User: How can a nanobody grip a site that mixes greasy side chains with exposed polar backbone? The target is a bacterial Lrp/AsnC family transcriptional regulator.

Target: MMLARRKMRLGELADKVGLSPSPCLRRVKRLEREGYIEGYRAALRRDRVGLGFSVFVGVKIDGHANERALKFEEAINIMPEVIGCHLVSGEADYFLEVVVPDLEHYQRFLVGKLLSMPIVREVRSNIAIQTLKAGAPLPLAHLA

Starting nanobody: EVQLVESGGGLVQAGGSLRLSCVASGITLRGRVMAWYRQPPGNERDWVATILNDIANYADSVKGRFTVSRDNAKNTLYLQMNSLEPEDTATYYCWDRRDNIWGQGTLVTVSS

Backbone model:
Amino acid sequence: MMLARRKMRLGELADKVGLSPSPCLRRVKRLEREGYIEGYRAALRRDRVGLGFSVFVGVKIDGHANERALKFEEAINIMPEVIGCHLVSGEADYFLEVVVPDLEHYQRFLVGKLLSMPIVREVRSNIAIQTLKAGAPLPLAHLA
Amino acid sequence: EVQLVESGGGLVQAGGSLRLSCVASGITLRGRVMAWYRQPPGNERDWVATILNDIANYADSVKGRFTVSRDNAKNTLYLQMNSLEPEDTATYYCWDRRDNIWGQGTLVTVSS
């Protein structure tokens, strides 16, 4: 399929266009080896793939015993609708980024996956009305 | 005083059907998230189904066979279980999310 060709490594791209590896390629490989680069992936447009409904969800759980929190975190990690999960300070214990096709899909996720867990005490849903900034590069000026 | 009382469990042959009831007192079911859980012998409680008003969700293992519903006039939650399998053998509990109240359970045994 044509999509598989879009995940070329830099060395593979250089070979395809007849370029030899460069000092830039060596630096990129060093960053990979040293763990600064975690990987590569395409950035998909959510609206073009039918996932234009984003919800930022505050979750408060009952008790903070390590075993119960671990079970909650494991459950969250296998939910494909959840593309981000943070343990946060403040009123909520966790802050999730949930992406679904529409409100009906969100209702099913909310009732079936979050509210069905007894450890979940409270859920506060904040629907993104509009995404104004996303996917910005990391600010690396402090490394200068 | 808030109580949930399950009933309708019993022995049934594989392929059969049962309807469980959960009668609530001290709360009204309308507008509450209610769920069914089950605990197989010697195992942890597993989620079965959750309902909020007319929105129901089911565990993959019971989808298409079980239907959760409620009757607000009778303040009763139901679980209709069809096409029962021996793996459905468990004590079934209803749960009120808001007050974290569990019933005492009703035993369902499915024989092969």

Model: It has to cover nonpolar surface while satisfying the polar groups it buries. Here it covers target V111, L115 and P118 and hydrogen-bonds to nearby backbone. Every structure and effect described is a model's prediction, with nothing measured. Numbering is sequential along each chain, and edits are always in the binder.

User: Round one is L52Y, at a leucine resting against target V111. What happens?

Model: Predicted affinity is lower. The model cannot place this variant reliably, so contacts offer no explanation.

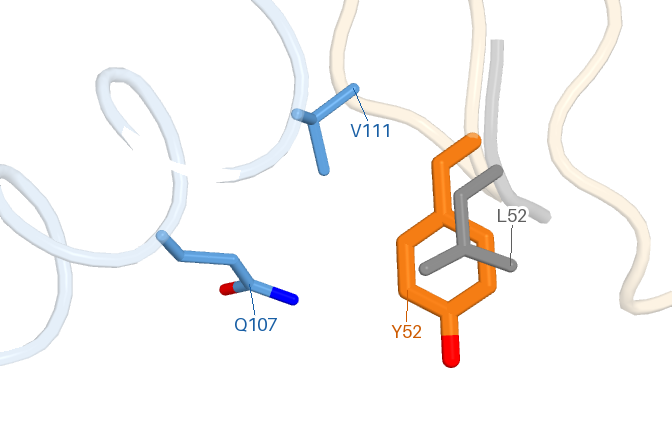
L52Y near target Q107 and V111, with the old side chain gray, the new one orange and target residues blue. Here and below, any dashes link polar atoms that lie close in one sampled model; the text follows the consensus of the predictions, so the two can differ.

User: What about T50Y, N57G and W95E? T50 touches target V111 and hydrogen-bonds to S116, N57 meets G112, and W95 covers P118.

Model: The variant underperforms in silico, with no dependable placement. Replacing a ring against proline with a charge may hurt, but no edit is isolated.

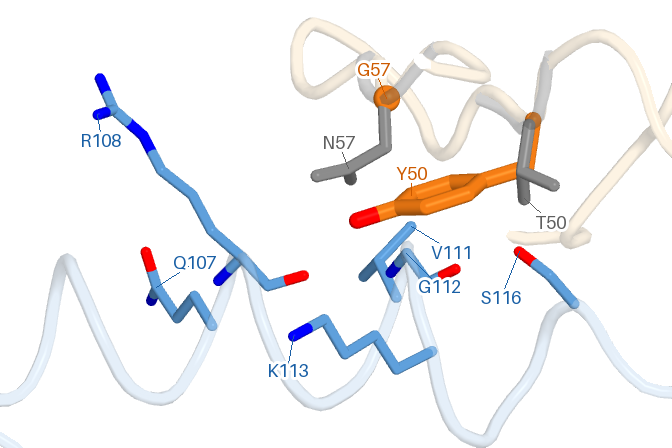
T50Y and N57G overlaid on the earlier pose, near target V111, G112 and S116.

User: And N57V, W95M and R97V? N57 and W95 touch target G112 and P118, while R97 hydrogen-bonds to the backbone of L115, M117, V120 and R121.

Model: This is less likely to bind, by the model, and its geometry is uncertain. Valine's side chain cannot donate those hydrogen bonds, a plausible cost.

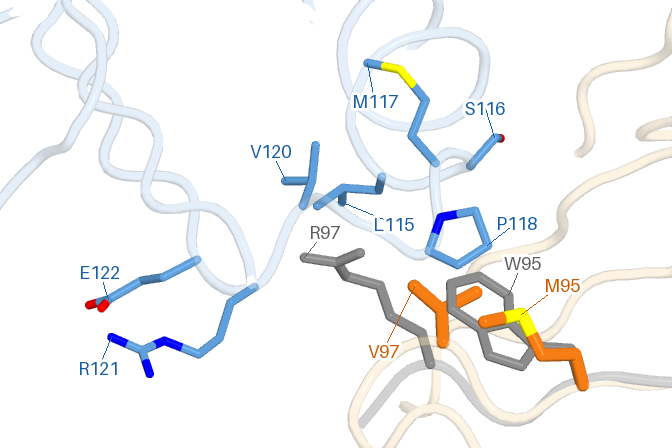
R97V and W95M overlaid on the earlier pose, along target L115 to E122.

User: Round four pairs L52F with I55S. Both old residues touch target V111, and I55 also reaches Q107.

Model: Predicted affinity drops, so the starting design remains the current lead. No trustworthy pose emerges, though serine may sacrifice useful nonpolar contact.

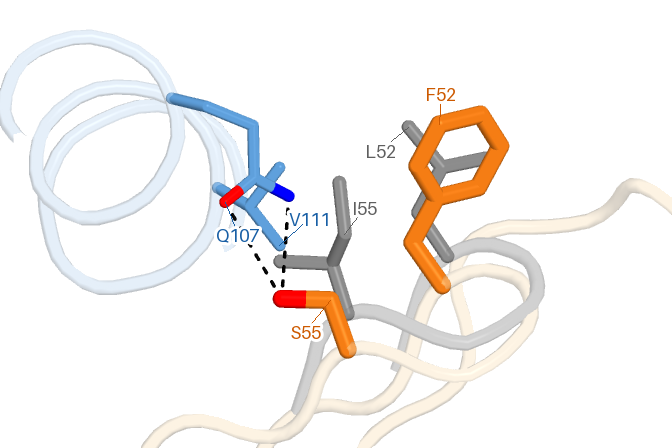
I55S and L52F near target Q107 and V111.

User: What does N57Y do alone, where asparagine lies against target G112?

Model: Predicted affinity is higher, making this the current lead. Y57 spans target R108, V111 and G112, although binder T50 loses V111 and I55 eases off Q107. Glycine's missing side chain probably leaves room for a ring against the helix.

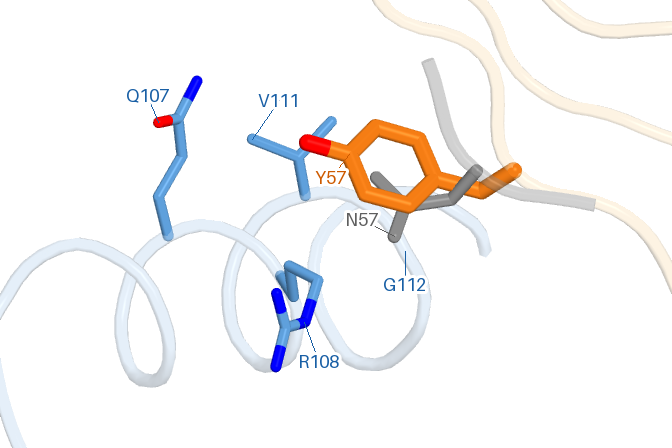
N57Y near target R108, V111 and G112.

User: Next come L52G, Y57F and N100R. L52 touches target V111, Y57 covers that helical patch, and N100 grazes D62.

Model: Together they underperform in silico. F57 keeps the ring's contacts, and R100 forms a salt bridge with target D62 and touches R121. However, G52 loses its contact and binder R97 loses its hydrogen bond to L115, which may outweigh those gains.

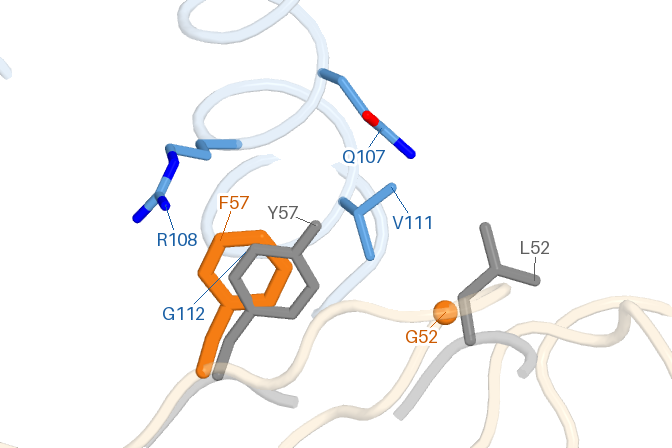
Y57F and L52G near target R108, V111 and G112.

User: How about T50Y, L52F and N100E? T50 hydrogen-bonds to target S116, L52 meets V111, and N100 skims D62.

Model: Predicted affinity is far lower, with no settled pose. Tyrosine may crowd the threonine's space, and glutamate may repel target D62.

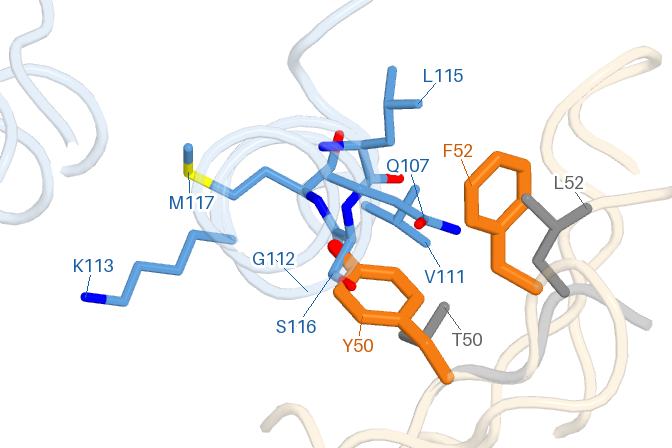
T50Y and L52F overlaid on the earlier pose, near target V111 and S116.

User: Round eight combines Y57S, W95Y and R97V. The old residues contact the target's helix, its S116 and P118, and its backbone, respectively.

Model: The model finds binding far less likely and gives no reliable arrangement. Shrinking three contacting side chains probably removes too much interface.

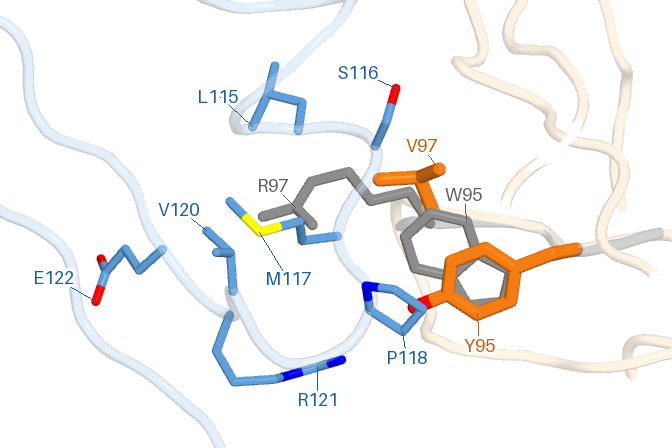
R97V and W95Y overlaid on the earlier pose, along target L115 to E122.

User: And T50I with R97Q, at residues that hydrogen-bond to target S116 and the target backbone?

Model: The pair underperforms heavily in silico, leaving the pose unresolved. Isoleucine lacks a hydroxyl, and glutamine has less reach and fewer donors than arginine, so lost hydrogen bonds are a likely cause.

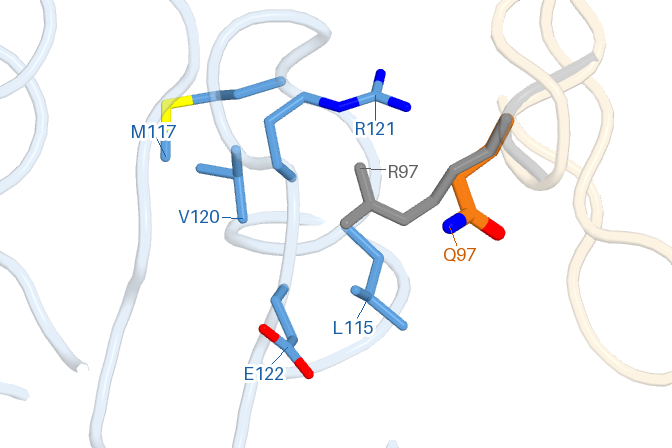
R97Q overlaid on the earlier pose, near target L115, M117, V120 and R121.

User: What about I55H and Y57S? I55 brushes target Q107, and Y57 covers R108, V111 and G112.

Model: Predicted affinity is lower. H55 hydrogen-bonds to target Q107, and binder V33, W47 and T50 gain contacts, but S57 hardly reaches the helix. The gains apparently cannot replace the ring.

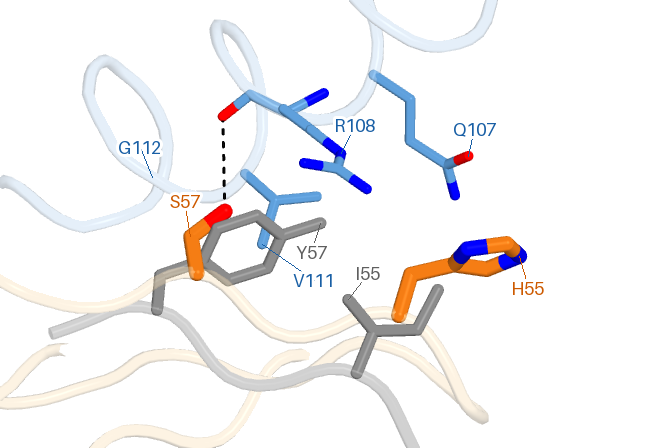
Y57S and I55H near target Q107, R108, V111 and G112.

User: Round eleven is Y57L, W95Y and R98Y. Y57 lies on the target helix, W95 on S116 and P118, and R98 has no consistent partner.

Model: Binding is much less likely, by the model. Losing both original rings may matter, but without a credible pose that is conjecture.

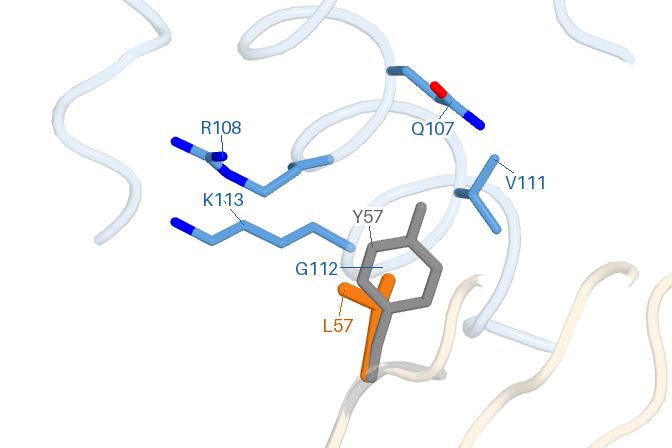
Y57L overlaid on the earlier pose, near target R108, V111 and G112.

User: And R30E with V33L, in CDR1? R30 makes no lasting contact, and V33 only grazes target L115.

Model: This outperforms in silico and becomes the current lead. L33 sits against target L115, E30 remains unengaged, and binder R97 loses its packing against V120. Leucine's longer reach is a plausible reason, though the charge reversal could contribute.

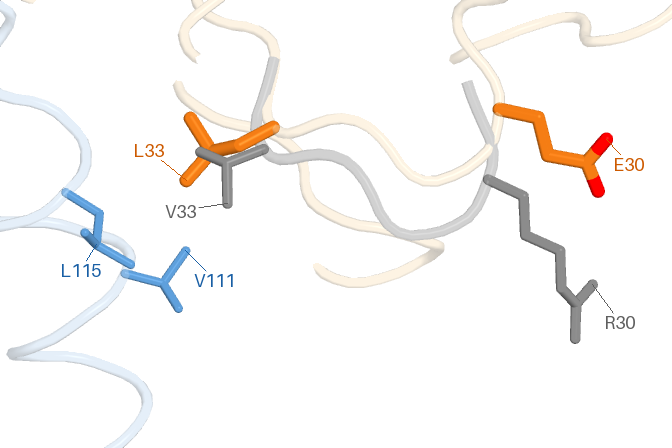
V33L and R30E, with target V111 and L115.

User: What follows from L33P, I55E and R97T? L33 touches target L115, I55 brushes Q107, and R97 holds the backbone.

Model: Predicted affinity falls sharply, and no clear pose forms. Proline may distort the binder's strand, and threonine is probably too short to replace arginine.

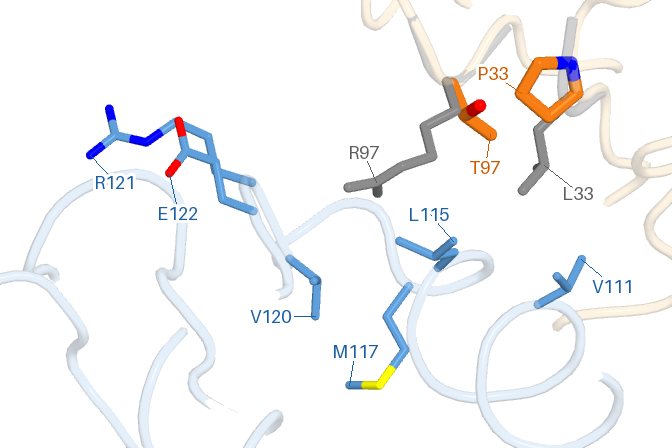
R97T and L33P overlaid on the earlier pose, near target L115, V120 and R121.

User: Round fourteen combines L52Y, A56G and R98E. L52 touches target V111, while the other two lack stable contacts.

Model: Predicted affinity rises, and all three edits join the current lead. Y52 still touches target V111, and G56 and E98 gain no partners, so contacts don't explain it. Since L52Y alone underperformed in the starting design, either its context matters or the accompanying edits supply the gain.

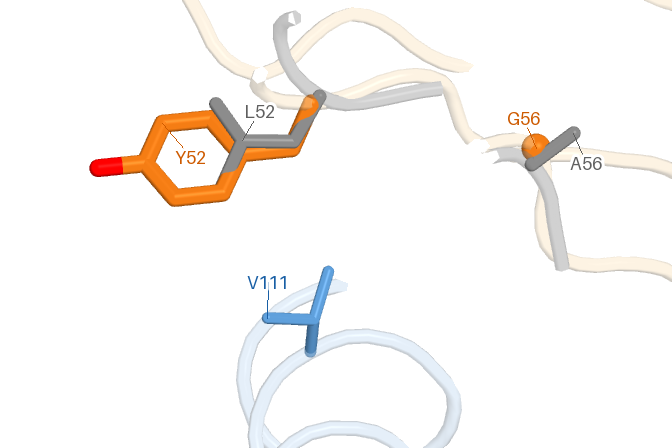
L52Y and A56G, with target V111.

User: What about Y52F and W95Y? Y52 rests on target V111, and W95 on S116 and P118.

Model: They underperform by a wide margin in silico. F52 merely brushes target Q107, and Y95 skims P118 and R121. Binder Y37, E44 and T50 gain packing, but L33 leaves target L115, Y57 leaves G112, and T50 loses its hydrogen bond. This suggests the interface shifts, though either edit could be responsible.

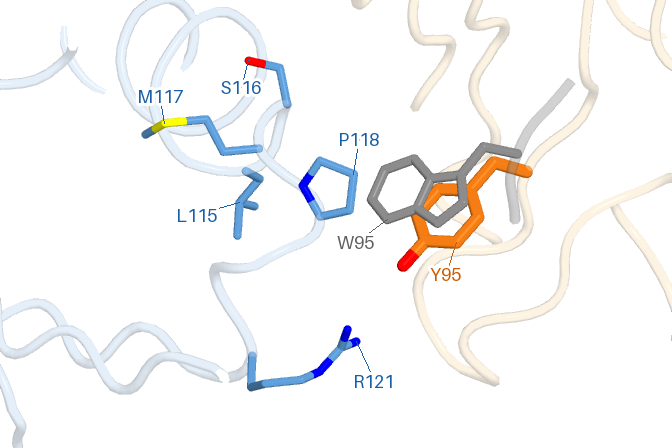
W95Y near target S116, P118 and R121.

User: Which design is best overall?

Model: The one carrying R30E, V33L, L52Y, A56G, N57Y and R98E. Its predicted affinity is far higher than the starting design's, and the model is moderately confident in its interface.

Final nanobody: EVQLVESGGGLVQAGGSLRLSCVASGITLEGRLMAWYRQPPGNERDWVATIYNDIGYYADSVKGRFTVSRDNAKNTLYLQMNSLEPEDTATYYCWDREDNIWGQGTLVTVSS

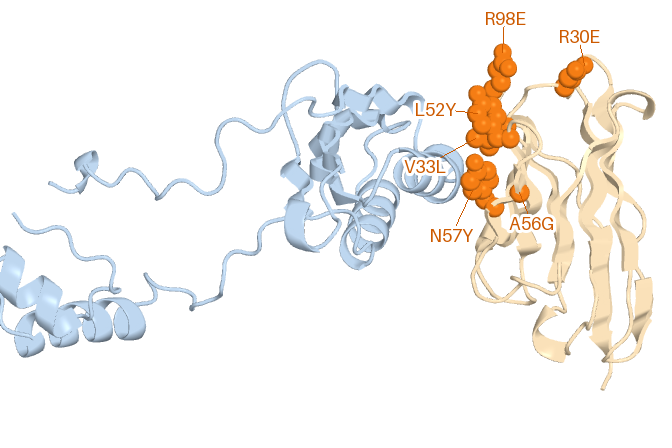
The whole final complex, target pale blue and binder pale orange, with side chains that differ from the start as orange spheres.

User: So what does this target want from a binder?

Model: The predictions favor an aromatic ring at binder position 57 over target R108, V111 and G112, the only gain traced to a single edit. Combined edits suggest leucine at 33 for target L115, tryptophan at 95 for P118, a small hydroxyl side chain at 50 for S116, and arginine at 97 for the backbone of L115, V120 and R121. Position 52 covers target V111 with leucine or, in a suitable context, tyrosine.

The binder's unedited framework completes the interface: Y37 and W102 meet target P118, W47 covers G112 and S116, and E44 pairs with K71. The predictions disfavor combinations that remove the ring at 57, enlarge T50, or replace W95 or R97, even when the substitute looks chemically similar.